LppO is a putative lipoprotein from Mycobacterium tuberculosis. The site considered here is a surface of beta strands and neighboring loops, with a mix of polar and hydrophobic side chains. The binder is an antibody Fv.

Target sequence: CSAHSGPGSPPSAPSAPAAATVMVEGHTHTISGVVECRTSPAVRTATPSESGTQTTRVNAHDDSASVTLSLSDSTPPDVNGFGISLKIGSVDYQMPYQPVQSPTQVEATRQGKSYTLTGTGHAVIPGQTGMRELPFGVHVTCP

Starting Fv: VH: QVQLVQSGAEVKKPGASVKVSCKAFGYTFTDYVIHWVRQAPGQGLEWVGWIYPKNAKTNYAQKFQGRVTMTRDTSISTAYMELSRLRSDDTAVYYCARDERYYGYLAIWGQGTMVTVSS VL: DIQMTQSPSSVSASVGDRVTIACRASESISFLLNWYQQRPGKAPQLLIYAAKTLASGVPSRFSGSGSGTDFTLTINSLQPEDFATYYCQQYFYGLYTFGGGTKLEIK

Every structure and outcome below is computed rather than measured. Numbering runs sequentially along each chain and follows no antibody scheme. Binder residues are marked heavy or light, and unmarked residues belong to LppO.

In the starting model, the heavy chain gathers around V100 and Q101, with CDR-H3 extending to H122, V124 and M131. The light chain lies across the strands carrying T68, G83 and Q94. Each mutant is compared with the parent sequence, meaning the best design so far.

With heavy H35→Q / heavy N59→Q / light Y91→Q, the Fv is predicted to bind about as well as before. The longer amide of heavy Q59 in CDR-H2 reaches T47 for a hydrogen bond, while light 91 in CDR-L3 loses its backbone bond to Q98. Heavy 35 in CDR-H1 has no lasting contact either way. Gains and losses may cancel, and the parent sequence stays.

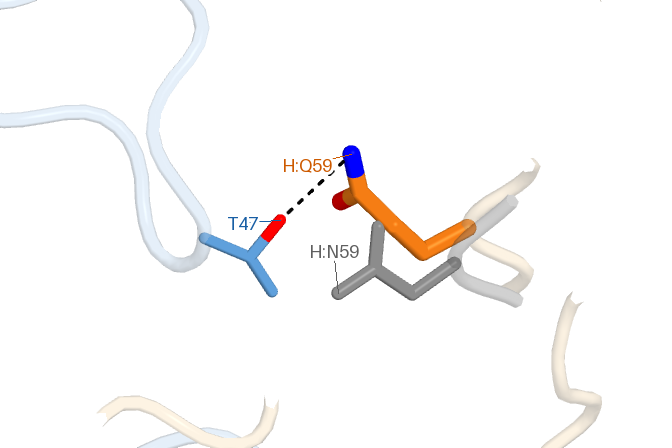
Heavy N59→Q beside T47, with the old binder laid onto the new pose, the old side chain gray, the new one orange and the target blue. Dashes in these pictures mark polar contacts in a single prediction; only those that persist from model to model count as bonds in the text.

Light L32→F / light F92→L / light Y93→F is a predicted regression from the parent sequence and is dropped. Light F32 in CDR-L1 adds F82 and G83 to its P96 contact, and light F93 in CDR-L3 spreads over the strands. But light L92 gives up the aromatic packing against T68, S70 and F82, and light K52 ends up near another positive charge, K87. Either could contribute.

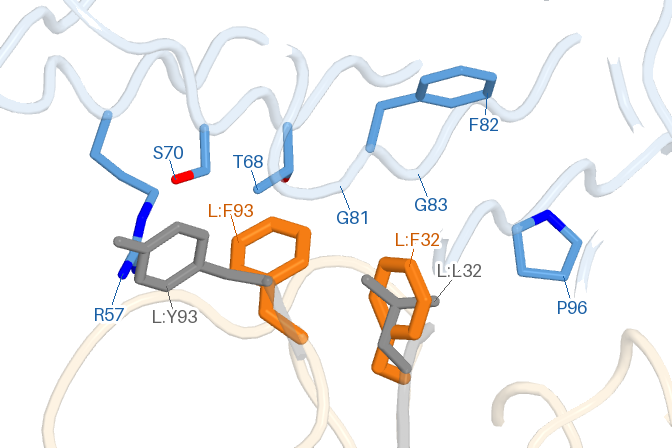
Light Y93→F / light L32→F among R57, T68, S70, F82 and P96.

For light Y93→F / light Y96→W, the computed verdict is destabilizing for binding, so neither CDR-L3 mutation is kept. Light F93 trades R57 and N80 for T68, L69, G81 and F82. Light Y96 had hydrogen-bonded to Q101, whereas tryptophan only grazes T47 and Q98. Losing that polar link is a plausible cost.

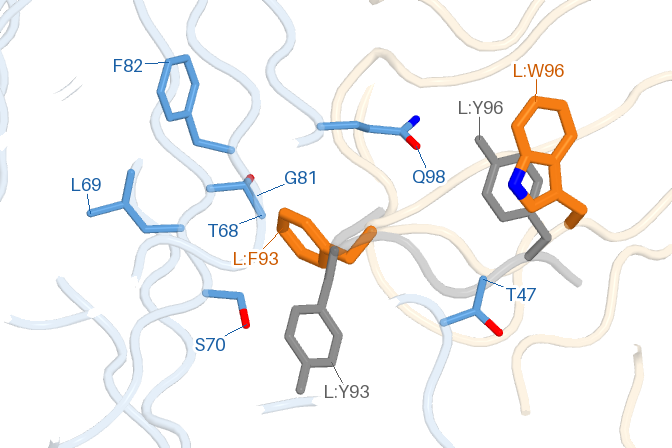
Light Y93→F / light Y96→W with T47, T68, S70, F82 and Q98.

The heavy Y103→L mutant is modelled as probably a weaker binder than the parent sequence and is set aside. At this CDR-H3 position, leucine still meets V124 and M131 but misses P96, which the broader ring covered. Neighboring heavy Y102 also slips off S102 and H122. New hydrogen bonds elsewhere do not seem to compensate.

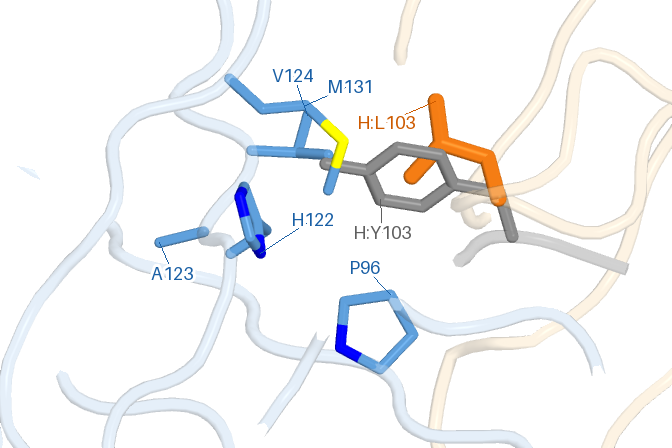
Heavy Y103→L near P96, H122, V124 and M131.

The affinity of heavy D99→S / heavy Y103→W / light Y91→F is estimated to be close to that of the parent sequence, which stays. Heavy S99 in CDR-H3 preserves the hydrogen bond to Q101 without a charge. Heavy W103 adds Q94 to the tyrosine's contacts, and light F91 rests against Q98 while keeping its backbone bond. Packing lost elsewhere may offset these additions.

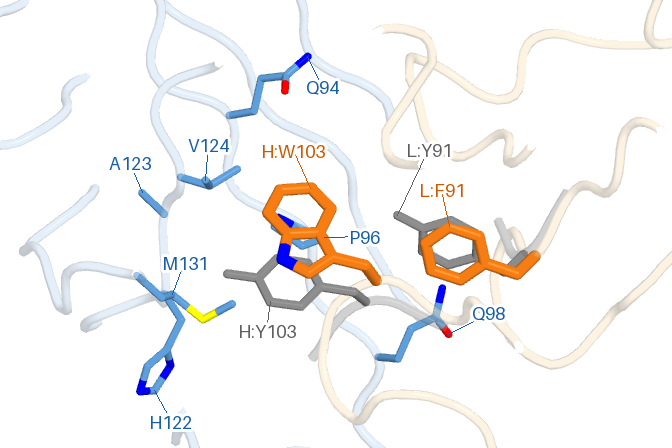
Heavy Y103→W / light Y91→F with Q94, P96, Q98, V124 and M131.

With heavy Y103→L / heavy G104→Y / light Y93→F installed, the Fv is expected to be a superior binder, and it becomes the parent sequence. Heavy G104 in CDR-H3 had only brushed Q101. Tyrosine lies against P96, Y97, Q98 and Q101, and hydrogen-bonds to S102 and the Q98 backbone. Heavy L103 touches just M131, while light F93 again shifts toward T68 and F82. Since heavy Y103→L alone was probably harmful, the new tyrosine may be covering ground that leucine vacates, though its contribution is not isolated.

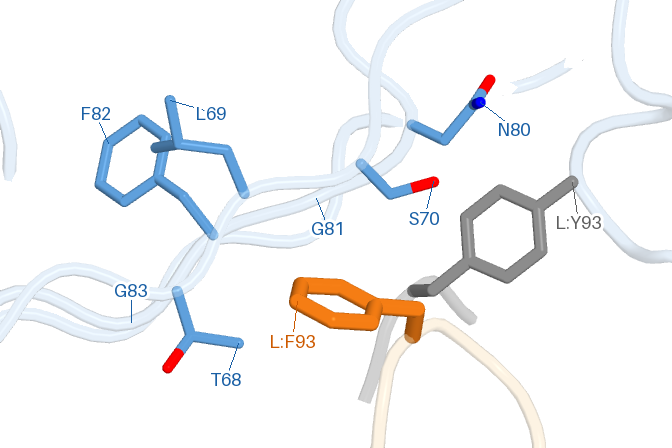
Light Y93→F against T68, L69, S70, G81 and F82.

As for heavy E100→H / heavy R101→P, the Fv is predicted to bind slightly better, and both CDR-H3 mutations carry forward. Histidine settles against M131, where glutamate had no lasting contact. Proline only skims Q101 and S102, although arginine had rested on Q101. A ring should suit methionine better than a carboxylate does, and proline may help shape the loop.

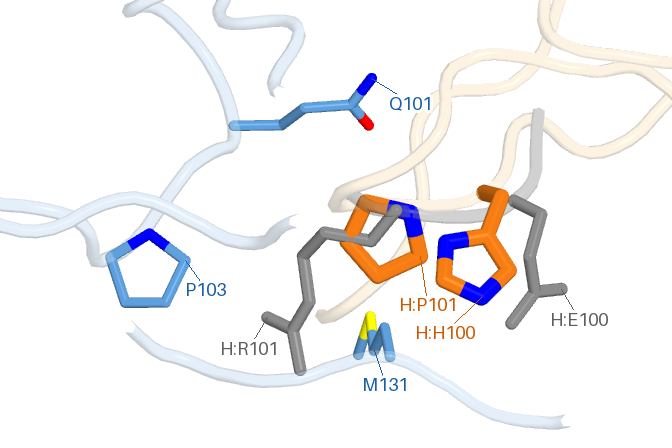
Heavy R101→P / heavy E100→H near Q101, P103 and M131.

Heavy L103→Y / heavy Y104→G is a large predicted regression, and the parent sequence stands. Heavy Y103 regains P96 and bonds to the Q94 backbone, but glycine abandons everything heavy Y104 did around Q98. Heavy D99 also loses Q101, and heavy H100 loses M131. Apparently a tyrosine one position earlier is no substitute.

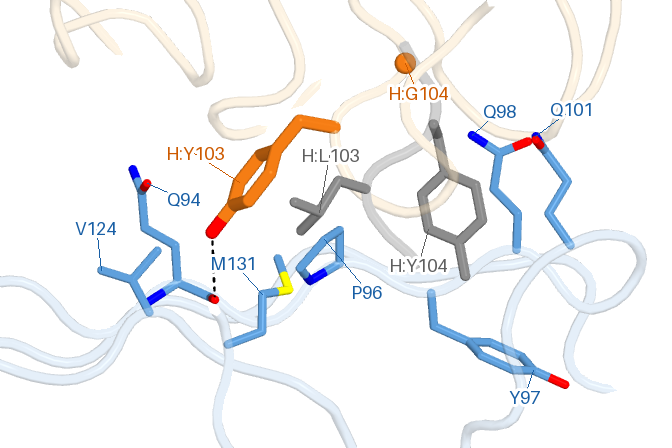
Heavy L103→Y / heavy Y104→G with Q94, P96, Q98, Q101, V124 and M131.

Heavy H100→N is computed to be neutral for binding, so histidine stays. Asparagine leaves M131 and only grazes Q101, while hydrogen bonds appear elsewhere to T45 and T47. The histidine's contact with M131 therefore looks replaceable.

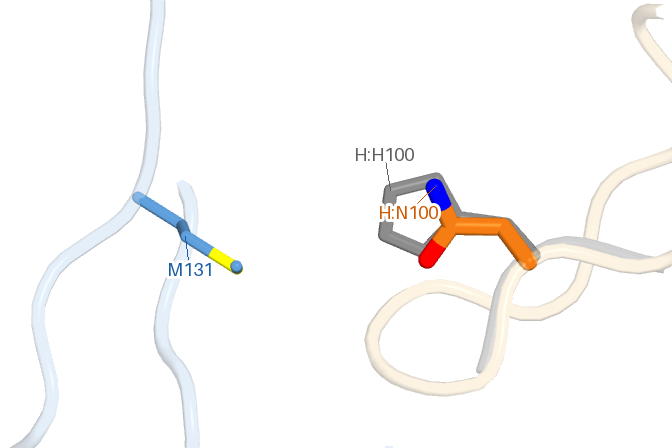
Heavy H100→N beside M131.

The heavy Y104→G / light F93→Y mutant is a weaker predicted binder than the parent sequence and is discarded. Glycine again gives up the packing around Q98 and the bond to its backbone. Light Y93 keeps R57 but loses S70. Both mutants that remove heavy Y104 fare worse, which points to that tyrosine, although each carries a second mutation.

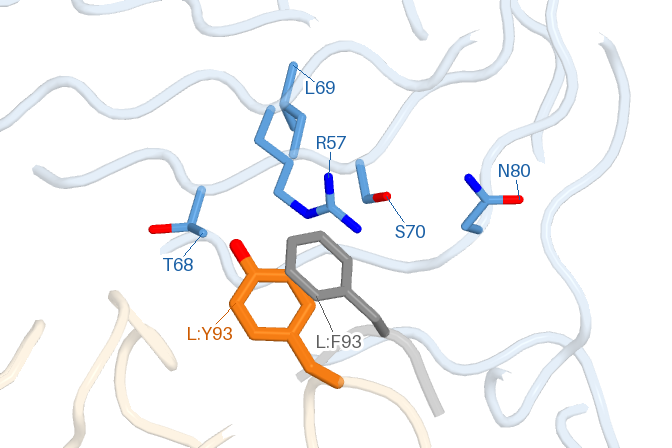
Light F93→Y among R57, T68, L69, S70 and N80.

For heavy H100→N / heavy L103→F / light F92→L, estimated affinity is close to that of the parent sequence, which is retained. Heavy F103 extends the leucine's footprint to P96, H122 and A123. Meanwhile heavy N100 leaves M131, and light L92 scarcely reaches T68. Wider hydrophobic packing in one place may balance thinner contact in the others.

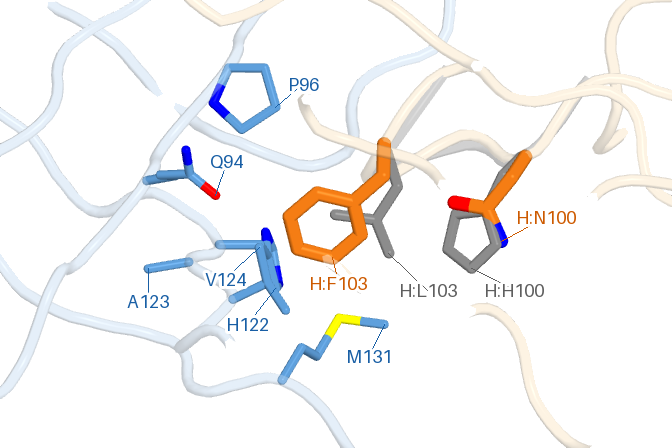
Heavy L103→F / heavy H100→N with P96, H122, A123, V124 and M131.

With light S30→N in place, the Fv is expected to be a slightly superior binder, and the mutation is kept. Serine in this CDR-L1 position sat at the edge of contact with S66, T68 and G83. Asparagine hydrogen-bonds to S66, T68 and the G83 backbone. Its longer side chain can both donate and accept hydrogen bonds, which likely suits this polar patch.

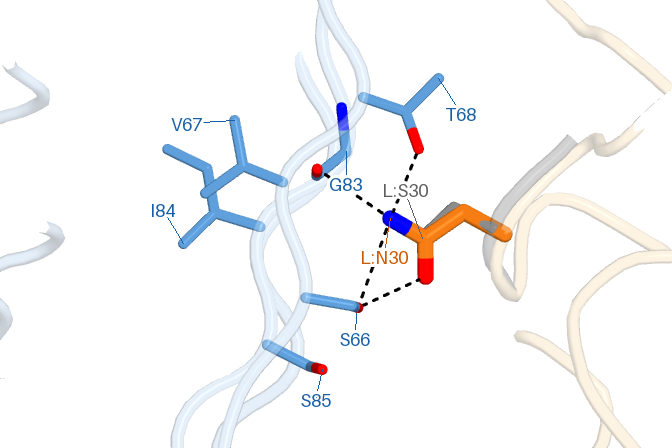
Light S30→N facing S66, T68, G83 and S85.

With heavy P101→R / light L95→P, the Fv is predicted to bind about as well as before, so neither is adopted. Heavy 101 moves its contact from Q101 to P103. Light 95 in CDR-L3 exchanges a backbone hydrogen bond with T47 for packing against it. Proline does not appear essential at heavy 101.

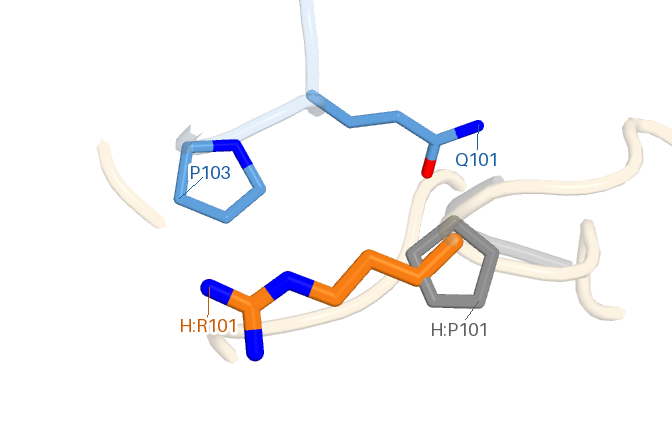
Heavy P101→R near Q101 and P103.

Heavy V33→A / light L33→V / light F92→Q is a slight predicted improvement and becomes the parent sequence. Light Q92 gives up R57 but adds a hydrogen bond to T68, a natural pairing of amide and hydroxyl, as light N30 lets go of that residue. Heavy A33 in CDR-H1 still touches Q101 but loses its backbone bond, and light 33 in CDR-L1 stays out of contact. The gain cannot be assigned to one mutation.

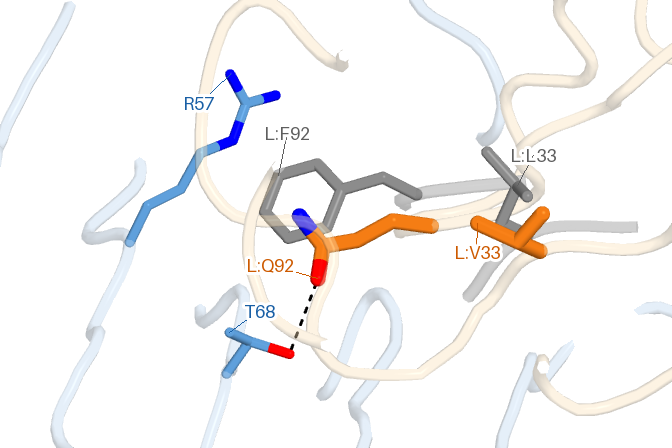
Light F92→Q / light L33→V with R57 and T68.

The computed verdict on heavy Y32→H / light L32→A / light Y96→W is destabilizing for binding, and the mutant is dropped. Heavy 32 in CDR-H1 has no lasting contact in either form. Light A32 falls short of P96, and light W96 forfeits the tyrosine's hydrogen bonds to Q98 and Q101. Tryptophan here has again accompanied a decline, suggesting that the hydroxyl matters.

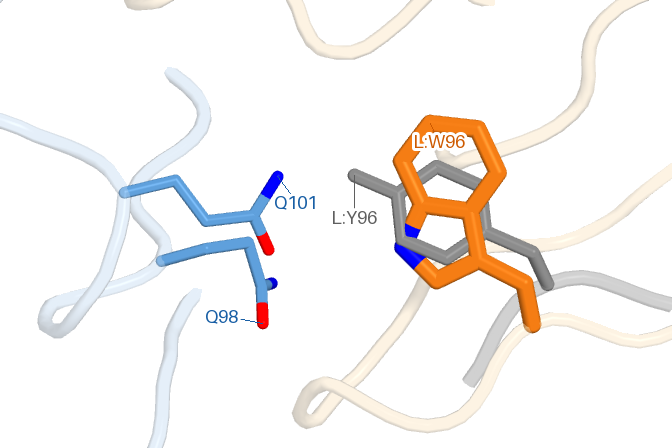
Light Y96→W beside Q98 and Q101.

The light Y49→D / light A50→W / light Y91→L mutant is modelled as a far weaker binder, so the parent sequence stays. Framework residue light 49 loses V124, and aspartate brings a charge near that hydrophobic surface. Light W50 in CDR-L2 adds packing against P96 and V124, and the backbone bonds from light 50 to Q94 and light 91 to Q98 survive. Some heavy-chain contacts fade, perhaps through crowding, but the contacts do not fully explain so large a drop.

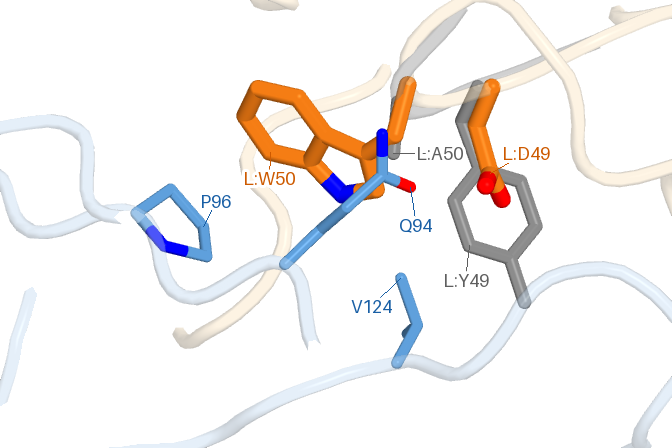
Light A50→W / light Y49→D with Q94, P96 and V124.

The affinity of heavy N59→I / heavy P101→T / light F31→W is estimated to be lower than that of the parent sequence, and none is kept. Heavy 59 shifts from T47 to P48, and heavy 101 swaps its backbone bond to S102 for contact with P103. Light W31 covers most of the phenylalanine's patch in the strands but loses S85. The larger ring may fit less neatly, though the cause is unresolved.

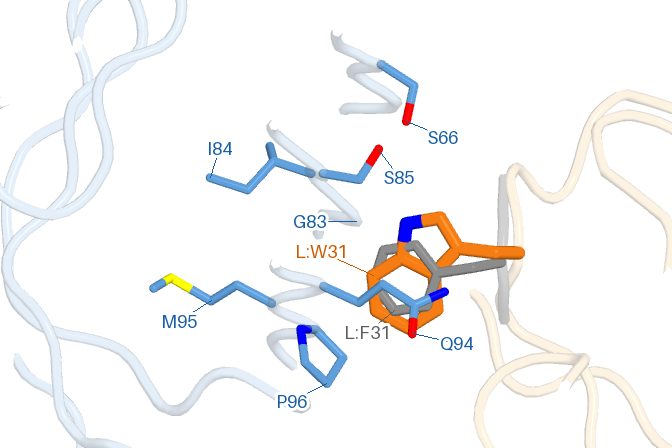
Light F31→W over G83, I84, S85, Q94, M95 and P96.

With heavy W50→F / heavy Y102→Q / heavy L103→S installed, the Fv is expected to be an equivalent binder, leaving the parent sequence unchanged. Heavy F50 in CDR-H2 keeps Q101 and trades V100 for T47. Heavy Q102 meets P103, H122 and M131 just as tyrosine did, while heavy S103 loses V124. New bonds from heavy N59 to the T45 and A46 backbone may compensate.

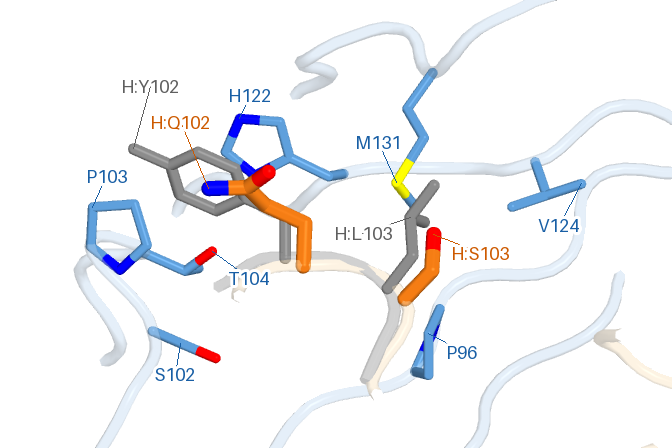
Heavy Y102→Q / heavy L103→S near P103, H122, V124 and M131.

The best design overall combines heavy V33→A / E100→H / R101→P / Y103→L / G104→Y with light S30→N / L33→V / F92→Q / Y93→F. It is predicted to bind far better than the starting Fv, and its interface is modelled with confidence.

Final Fv: VH: QVQLVQSGAEVKKPGASVKVSCKAFGYTFTDYAIHWVRQAPGQGLEWVGWIYPKNAKTNYAQKFQGRVTMTRDTSISTAYMELSRLRSDDTAVYYCARDHPYLYYLAIWGQGTMVTVSS VL: DIQMTQSPSSVSASVGDRVTIACRASESINFLVNWYQQRPGKAPQLLIYAAKTLASGVPSRFSGSGSGTDFTLTINSLQPEDFATYYCQQYQFGLYTFGGGTKLEIK

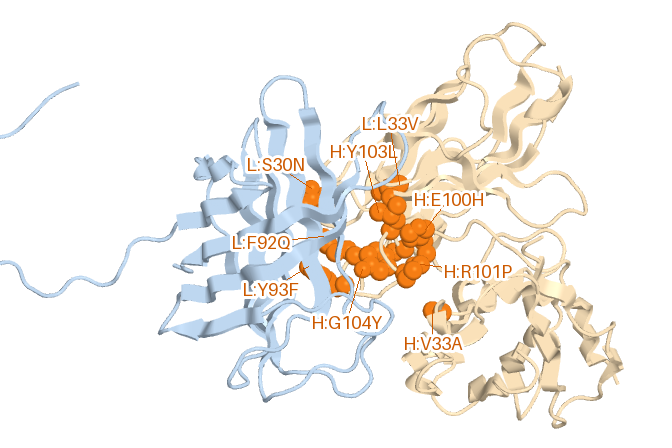
The whole final complex, with LppO pale blue, the Fv pale orange and side chains that differ from the start as orange spheres.

So what does LppO want from a binder? The predictions chiefly favor tyrosines that engage the stretch from P96 to S102. Heavy Y104 combines broad ring packing with a bond to the Q98 backbone, and light Y96 hydrogen-bonds to Q98 and Q101. Both lessons are inferred from mutants with several changes.

Across the strands, the favored design places phenylalanines at light 31 and light 93, with amides at light 30 and light 92 facing S66 and T68. Of these, only light N30 shows a gain on its own, and a slight one. Hydrophobic cover comes from light L32 on P96 and light Y49 on V124. Heavy 100 through 103 appear more forgiving when heavy Y104 is present.

The predictions argue against glycine at heavy 104, tryptophan at light 96, and the combination of light D49, light W50 and light L91. Changing the size of light L32 or enlarging light F31 also accompanied weaker predicted binding, so a larger side chain is no guarantee of a better fit.